Replacing residues in a minibinder against superoxide dismutase

The target was superoxide dismutase, an enzyme that converts superoxide into oxygen and hydrogen peroxide. The site was a mostly helical surface on which nonpolar side chains lay among charged and polar ones. All structures and binding outcomes described here came from computation, and none was measured in the laboratory.

Target sequence: MATLYREWQEWYHSLNSERGSGSVPIGGHKLPPLFYRYDALEPYIDEATMRLHHDIHHQSYVDGLNKAEKEMEKARKKNDYALIKHWEREVAFNGAGHYLHSIFWKVMCPKGGGQPTGELEREIKHSFGGFSAFKQHFSAAAEKVEGSGWAILVWARQPKRLEILQAEKHQNLSQWDVVPLLVLDVWEHAYYLKYQSKRKEYIQNWWNVVCWDEVAKRLDEAKNKT

Starting binder, 90 residues: SKKIKKIILALIKVLAHESKDDPEVHKQAKKAIKMMKKSMKDDTDEELKEIKKMLKKLLKKFEDTDDSKGYFLKNLIKEILKLLDEALNQ

The two are predicted to dock like this:
């Protein structure tokens, strides 16, 4: 018993060492830093919103994800699944929330806006007919999200093209085997302090902070992994 | 700066809105809104110190929280406290 446990610990420690940086242990998720100051997206997204959205909302998804992962680990160790439905739902909600917000910060930047070039521009033209058509489609998808959710530009791996999707909350309506490239949060917490009920105005101003270089990088990574 | 006090007020208003189901937190958040407005009008820091004391007390309520609402309120109170410290230290 004791010798086998020691051998398991040594193997497990070795495995974690080989995973390298970027691996996240159970319950070890962390809030990624912002790459710009809280007021760097003004006047399009206000500083109070950035502080609330990043430091409070995203941190809370991290906390909830870590809790759910630890409780599921405890459930496995005790072979006790009485609450598993609850923790599976928490993992989905908080995990998707953490994932989408982690992208959201990276695909915005202080000197954003304009339009894509290169391979991203070509894929947008192929899938949507051009940037103007794409922008209209994406803006409509974002505006028409029912309640809390997202508009998401994805690389769909199997058909090898771009698609525009919605998500409800964070984890609903998404589809499998897609890579999010550009995500727009249209939960009220993303815009209400500055825009109140004016979601459409928020969406129109948000185009000025899109970081097309990051979206293009994400596309390149997604295509190289197909 | 005056900008940081405006941000503090905005976040306390969020605290009041999101704590409607918790009468104690909701009542204290509404009191803190009034105190923050007075601090901004009178350019005084006494209200900030009292709000800080009040929120530290409320934070203890969330030390053992294990749901999404509790994590949100806990993290919101922590951020407000951080900003209050910044405002008091200039």

The binder met the site with its first and fourth helices. From helix 1, Lys3 formed a salt bridge with target Asp39, Ile7 lay against Glu47 and Ala48, and Leu11 and Val14 touched Leu52. Helix 4 ran from Ser68, near target Glu90, across Ser60 and Ile56, to Leu83, beside target Arg51. Each mutant carried a single replacement and was compared with the template, the best design up to that point.

With Y71S, in helix 4, predicted binding held steady. Binder Tyr71 had rested against target Ser60, Asp63, Gly64 and Lys67, with a backbone hydrogen bond to Ser60, whereas the small serine made no lasting contact. A new salt bridge between binder Asp66 and target Lys67 may have offset the loss. The starting design remained the template.

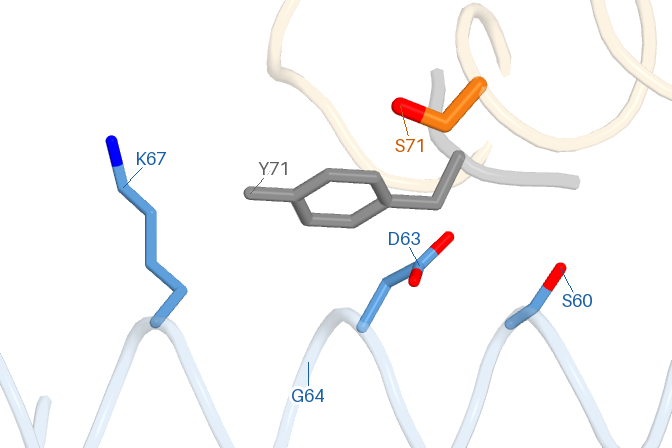
Y71S, with the old side chain in gray, the new one in orange, and target Ser60, Asp63, Gly64 and Lys67 in blue. Here and below, any dashes link polar atoms that lie close in one sampled model; some don't hold up in repeat predictions, and the text doesn't count them.

The A10E mutant, altered in helix 1, was predicted to bind about as well as the template. Alanine had only grazed target Ala48, and glutamate only grazed Ala48 and Leu193. The position seemed too peripheral for the added charge to matter, and the replacement was not kept.

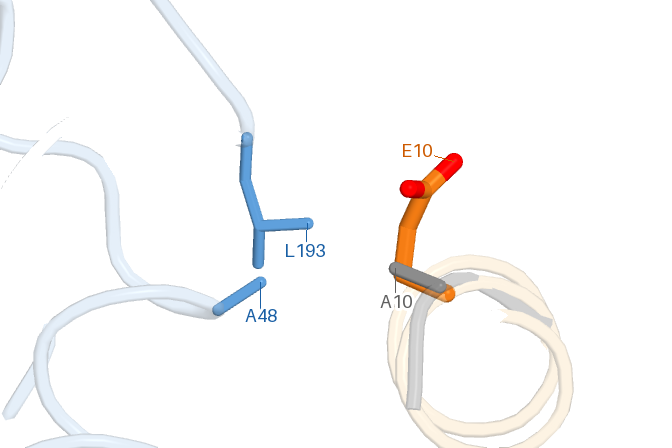
A10E beside target Ala48 and Leu193.

When the binder was modified by Y71H, its computed affinity fell. Histidine kept the contacts with target Ser60 and Asp63, but its smaller, more polar ring no longer reached Gly64 or Lys67. Farther along the helix, binder Glu79 and Leu83 lost their packing against target Asp55 and Arg51. Serine had given up more at this position without penalty, so the shorter reach alone did not explain the decline. Tyrosine stayed.

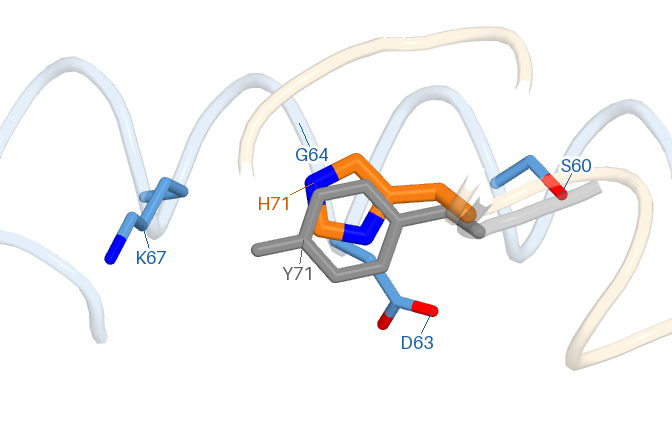
Y71H with target Ser60, Asp63, Gly64 and Lys67.

For the Y71F mutant, binding was expected to improve. Phenylalanine made the same contacts as tyrosine, from target Ser60 to Lys67, so these offered no explanation. The two residues differ only by a hydroxyl, and one possible reading is that the ring fitted well while the hydroxyl gave up water without gaining a partner. This mutant became the template.

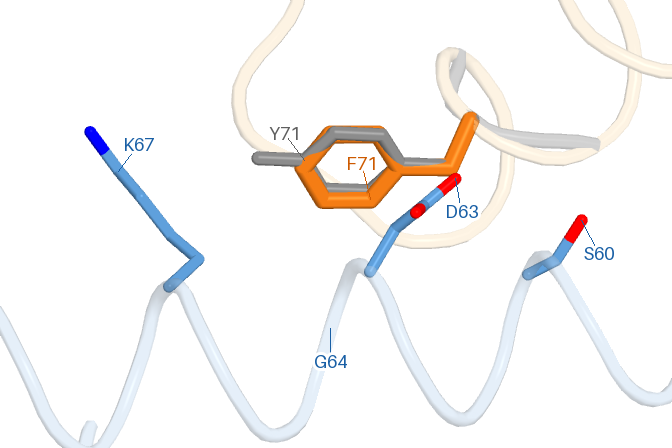
Y71F with target Ser60, Asp63, Gly64 and Lys67.

S68Q, near the start of helix 4, brought a predicted gain in affinity. Serine had formed a hydrogen bond with target Glu90, while the longer glutamine lay against Ser60 and Phe93 instead. Covering more surface, including an aromatic side chain, may have been worth more than that bond. The template now carried Y71F and S68Q.

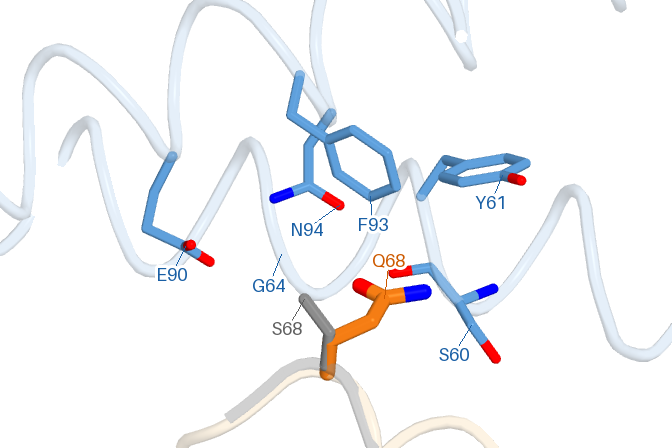
S68Q among target Ser60, Tyr61, Glu90, Phe93 and Asn94.

For the V14A mutant, in helix 1, modelled affinity declined. Alanine still touched target Leu52, but with less nonpolar surface than valine. Binder His17 and Gln68 picked up contacts with target Tyr192 and Tyr61, while Ile7, Asn75 and Leu83 lost theirs with target Ala48, Gln59 and Arg51. The smaller residue seemed to let the binder settle differently, and valine was retained.

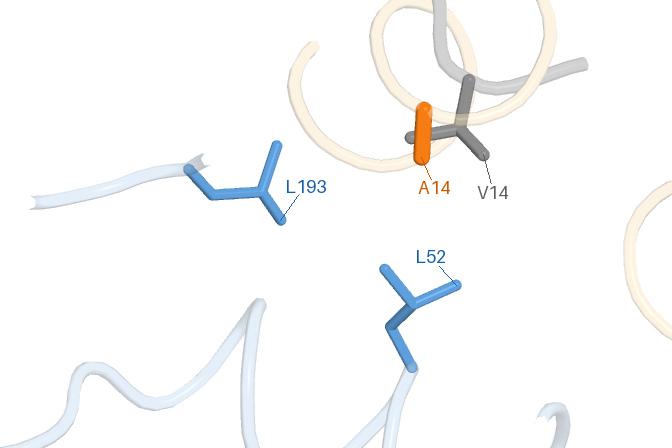
V14A next to target Leu52 and Leu193.

With F71R, predicted binding weakened. Arginine formed a salt bridge with target Glu90 and still met Asp63 and Gly64, but it gave up the ring's contacts with Ser60 and Lys67. Binder Gln68 and Phe72 also lost their hold on target Ser60. An exposed charge pair apparently could not make up for this loosening, and Phe71 stayed.

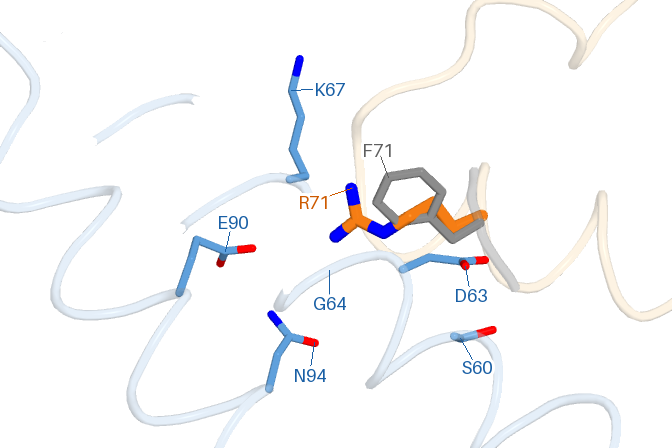
F71R with target Ser60, Asp63, Gly64, Lys67 and Glu90.

The V14L mutant was computed to bind the target worse. Leucine touched target Leu52 as valine had, but binder Leu11 and Phe72 lost contact with that residue, and the salt bridge from binder Lys3 to target Asp39 disappeared. Binder Lys82 gained bonds to target Tyr38 and Asp55, though it also approached the positive Arg51. With both a smaller and a larger residue faring worse, the space beside Leu52 appeared to suit valine, which was kept.

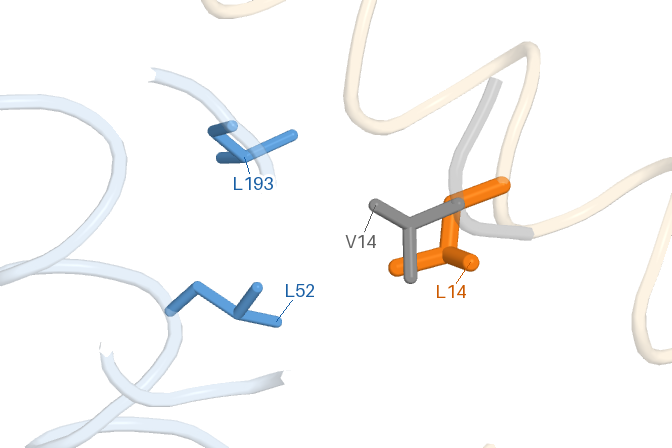
V14L next to target Leu52 and Leu193.

Introducing E86D, toward the end of helix 4, left expected affinity about the same. Glutamate had only brushed target Arg51 in this template, and the shorter aspartate had no persistent partner. There was seemingly little to lose, and the template was unchanged.

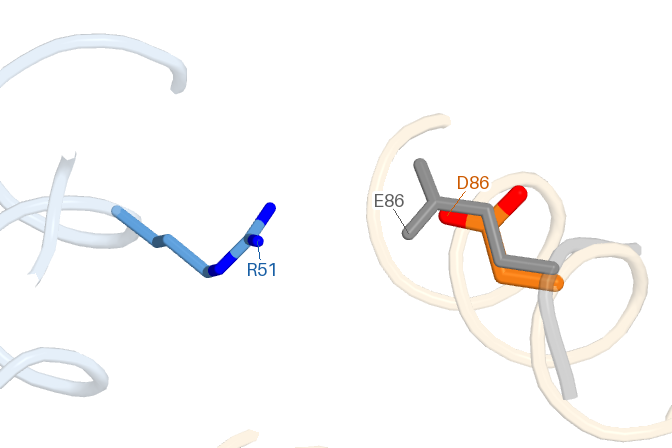
E86D near target Arg51.

For the D66L mutant, in the loop before helix 4, predicted binding deteriorated. Aspartate had lain against target Lys67, whereas leucine made no stable contact. In helix 1, Ile7 traded target Ala48 for Arg51, and Leu11 reached Ile56. An acidic residue probably suited the neighboring lysine better than a hydrophobic one did, and Asp66 was retained.

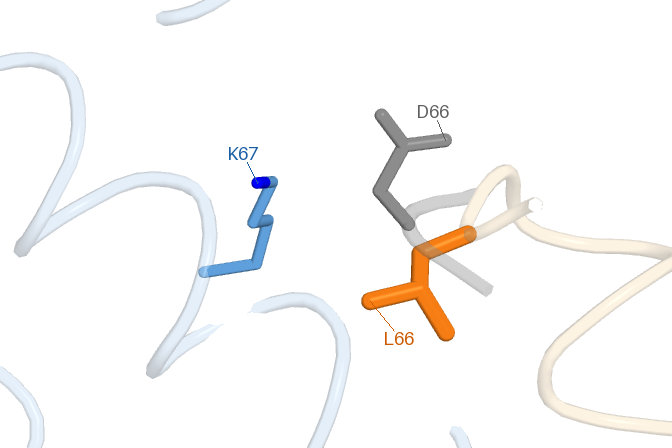
D66L near target Lys67.

L76A, in the middle of helix 4, gave a large gain in computed affinity. Both leucine and alanine touched target Ile56, so the smaller residue may have relieved crowding and let the helix sit more comfortably. Binder Lys82 gained a hydrogen bond to target Tyr38 and a salt bridge with Asp55, while nearing Arg51. Those contacts had also appeared with V14L, so they were unlikely to be the whole cause. Binder Gln68 lost its contacts with target Ser60 and Phe93, and binder Phe72 left Leu52. The mutant became the template, adding L76A to Y71F and S68Q.

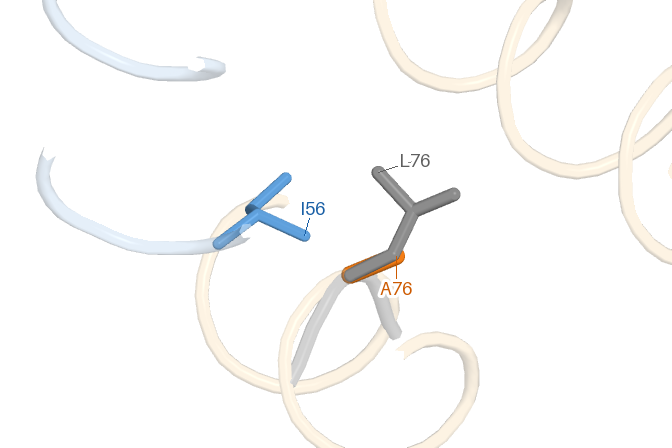
L76A against target Ile56.

For the T65P mutant, in the loop before helix 4, modelled affinity held steady. Threonine had made no lasting contact, and proline only skimmed target Lys67. Binder Gln68 and Phe72 recovered the contacts they had lost with L76A, while Asp66 let go of target Lys67. These shifts brought no clear net benefit, and proline was not adopted.

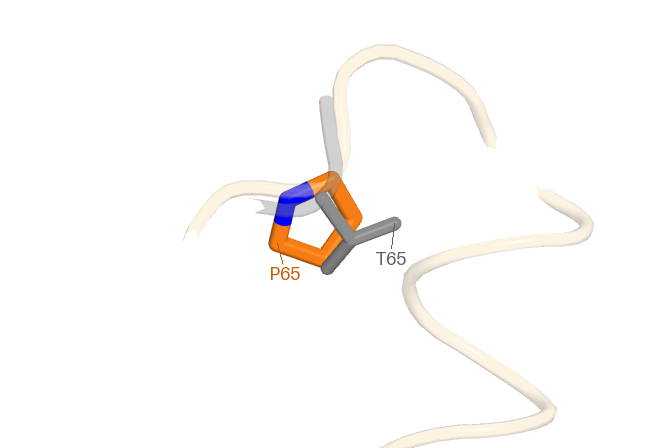
T65P, with no target residue near enough to be drawn.

With D66E, predicted binding was essentially unchanged. Glutamate preserved the contact with target Lys67 and added a salt bridge to it. Such pairs often contribute little when exposed to water. Together with the leucine result, this suggested that either acid served here, and the template kept aspartate.

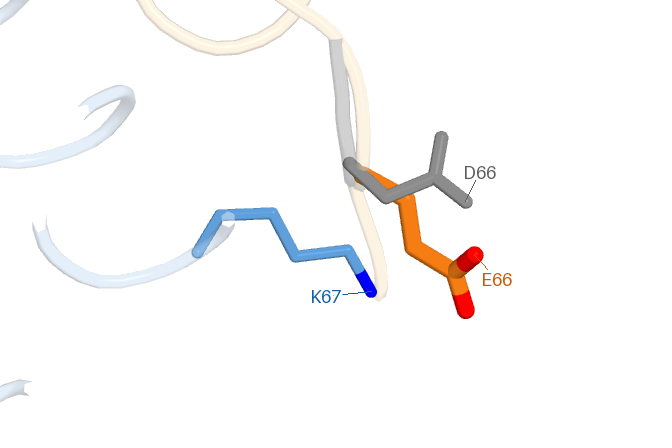
D66E near target Lys67.

The F72L mutant, in helix 4, was expected to bind about as well as the template. Leucine lay against target Ile56 and His57 just as phenylalanine had. Binder residues 71 and 72 gained backbone hydrogen bonds to target Ser60, and Gln68 returned to Phe93. A sizeable hydrophobic residue seemed sufficient, with or without a ring. Phe72 stayed.

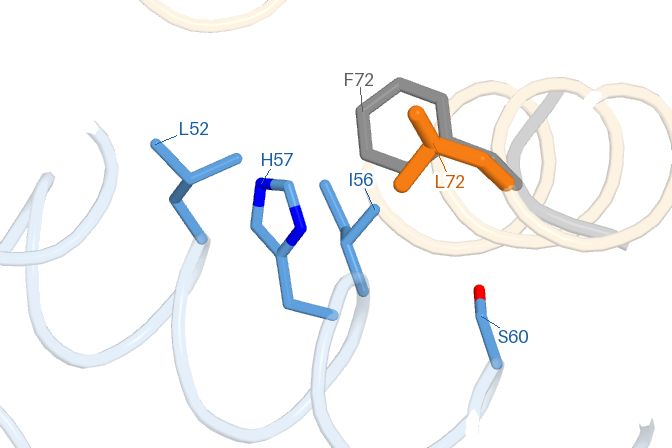
F72L with target Leu52, Ile56, His57 and Ser60.

When K31E was introduced into helix 2, computed affinity stayed level. Neither lysine nor glutamate held any contact with the target, which probably explained why reversing the charge mattered so little. It was not carried forward.

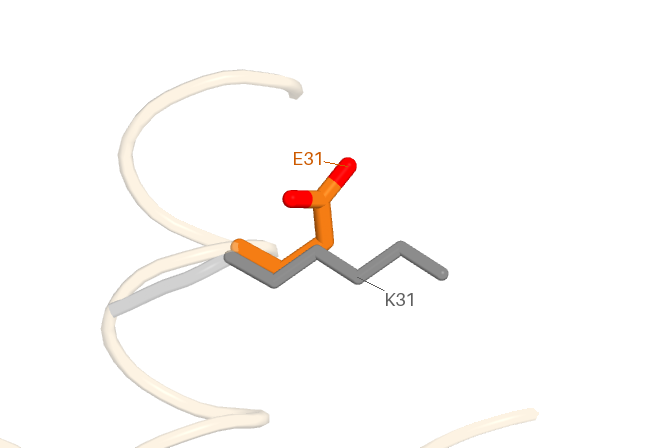
K31E, with no target residue close enough to appear.

For the A76V mutant, predicted binding worsened. Valine still touched target Ile56, but binder Val14 lost its contact with Leu52. Alanine had now outperformed both leucine and valine, which supported the idea that there was little room here. Branching close to the backbone also makes valine a poorer helix former. Ala76 was kept.

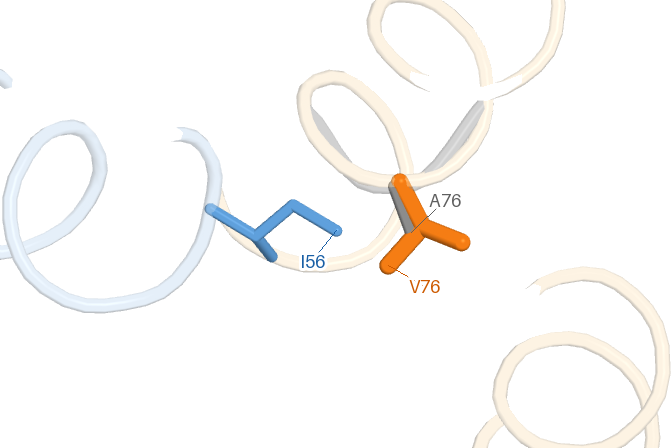
A76V against target Ile56.

N75V, in helix 4, led to a predicted loss of affinity. Asparagine had lain against target Ile56 and Gln59 while hydrogen bonding to Ser60 and Asp63. Valine touched Ile56, Gln59 and Ser60, but its side chain could form neither bond, a likely cause of the decline. Binder Phe71 and Asp66 also lost contact with target Ser60 and Lys67, respectively, and helix 1 contacts shifted. Asparagine remained.

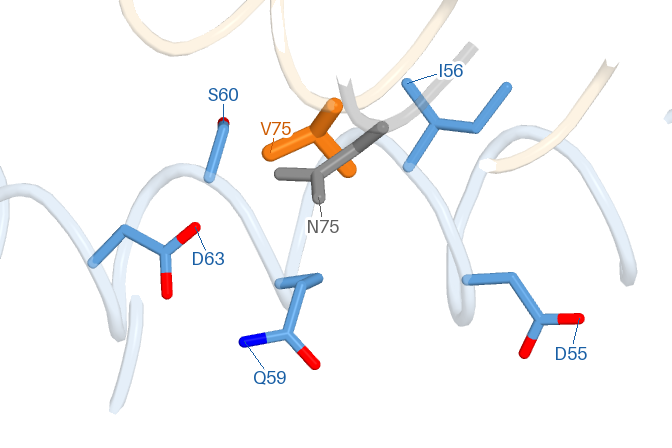
N75V among target Asp55, Ile56, Gln59, Ser60 and Asp63.

For the N75F mutant, modelled affinity declined sharply. The binder could no longer be placed on the target with confidence, so the new contacts could not be read. Phenylalanine presumably combined the loss of asparagine's hydrogen bonds with too much bulk for the space. The template was left as it was.

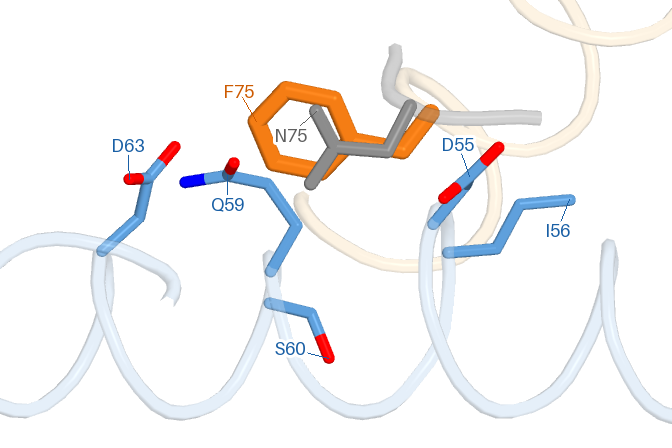
N75F among target Asp55, Ile56, Gln59, Ser60 and Asp63.

The best design overall carried S68Q, Y71F and L76A. It was predicted to bind far better than the starting design, with a confidently modelled interface.

Final binder: SKKIKKIILALIKVLAHESKDDPEVHKQAKKAIKMMKKSMKDDTDEELKEIKKMLKKLLKKFEDTDDQKGFFLKNAIKEILKLLDEALNQ

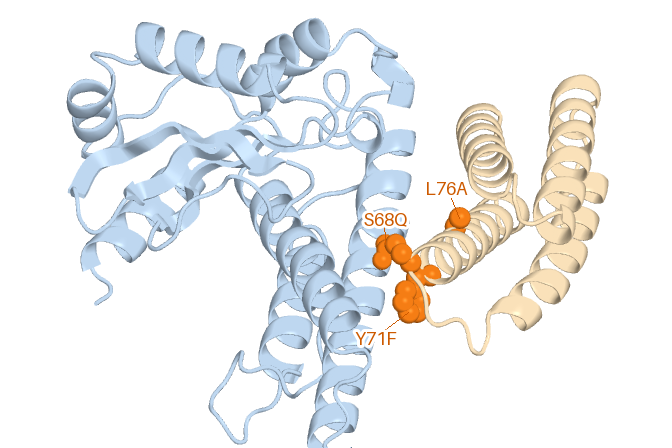
The final complex, with the target in pale blue, the binder in pale orange, and the side chains that differ from the start as orange spheres.

For this target, the predictions favored an interface carried by helix 4 and supported by helix 1. At its center they preferred a small alanine at binder position 76 against target Ile56, and asparagine at 75 to hydrogen bond with target Ser60 and Asp63. Phenylalanine did best at 71, over target Ser60, Asp63, Gly64 and Lys67, while either phenylalanine or leucine served at 72. Glutamine was preferred to serine at 68, although its contacts did not persist in the final model. Valine suited position 14 beside target Leu52, and an acid suited 66 near target Lys67.

Around this core, binder Ile7, Leu11 and Leu83 supplied further packing, and salt bridges joined binder Lys3 to target Asp39 and Glu47, Glu79 and Glu86 to target Arg51, and Lys82 to target Asp55. Of these binder positions only 86 was varied, with little effect. The predictions argued against extra bulk at 76, nonpolar residues at 75, histidine or arginine at 71, a smaller or larger residue at 14, and leucine at 66. They also gave no reason to chase new salt bridges at the edge of the site, since the largest expected gain came from trimming a side chain at its center.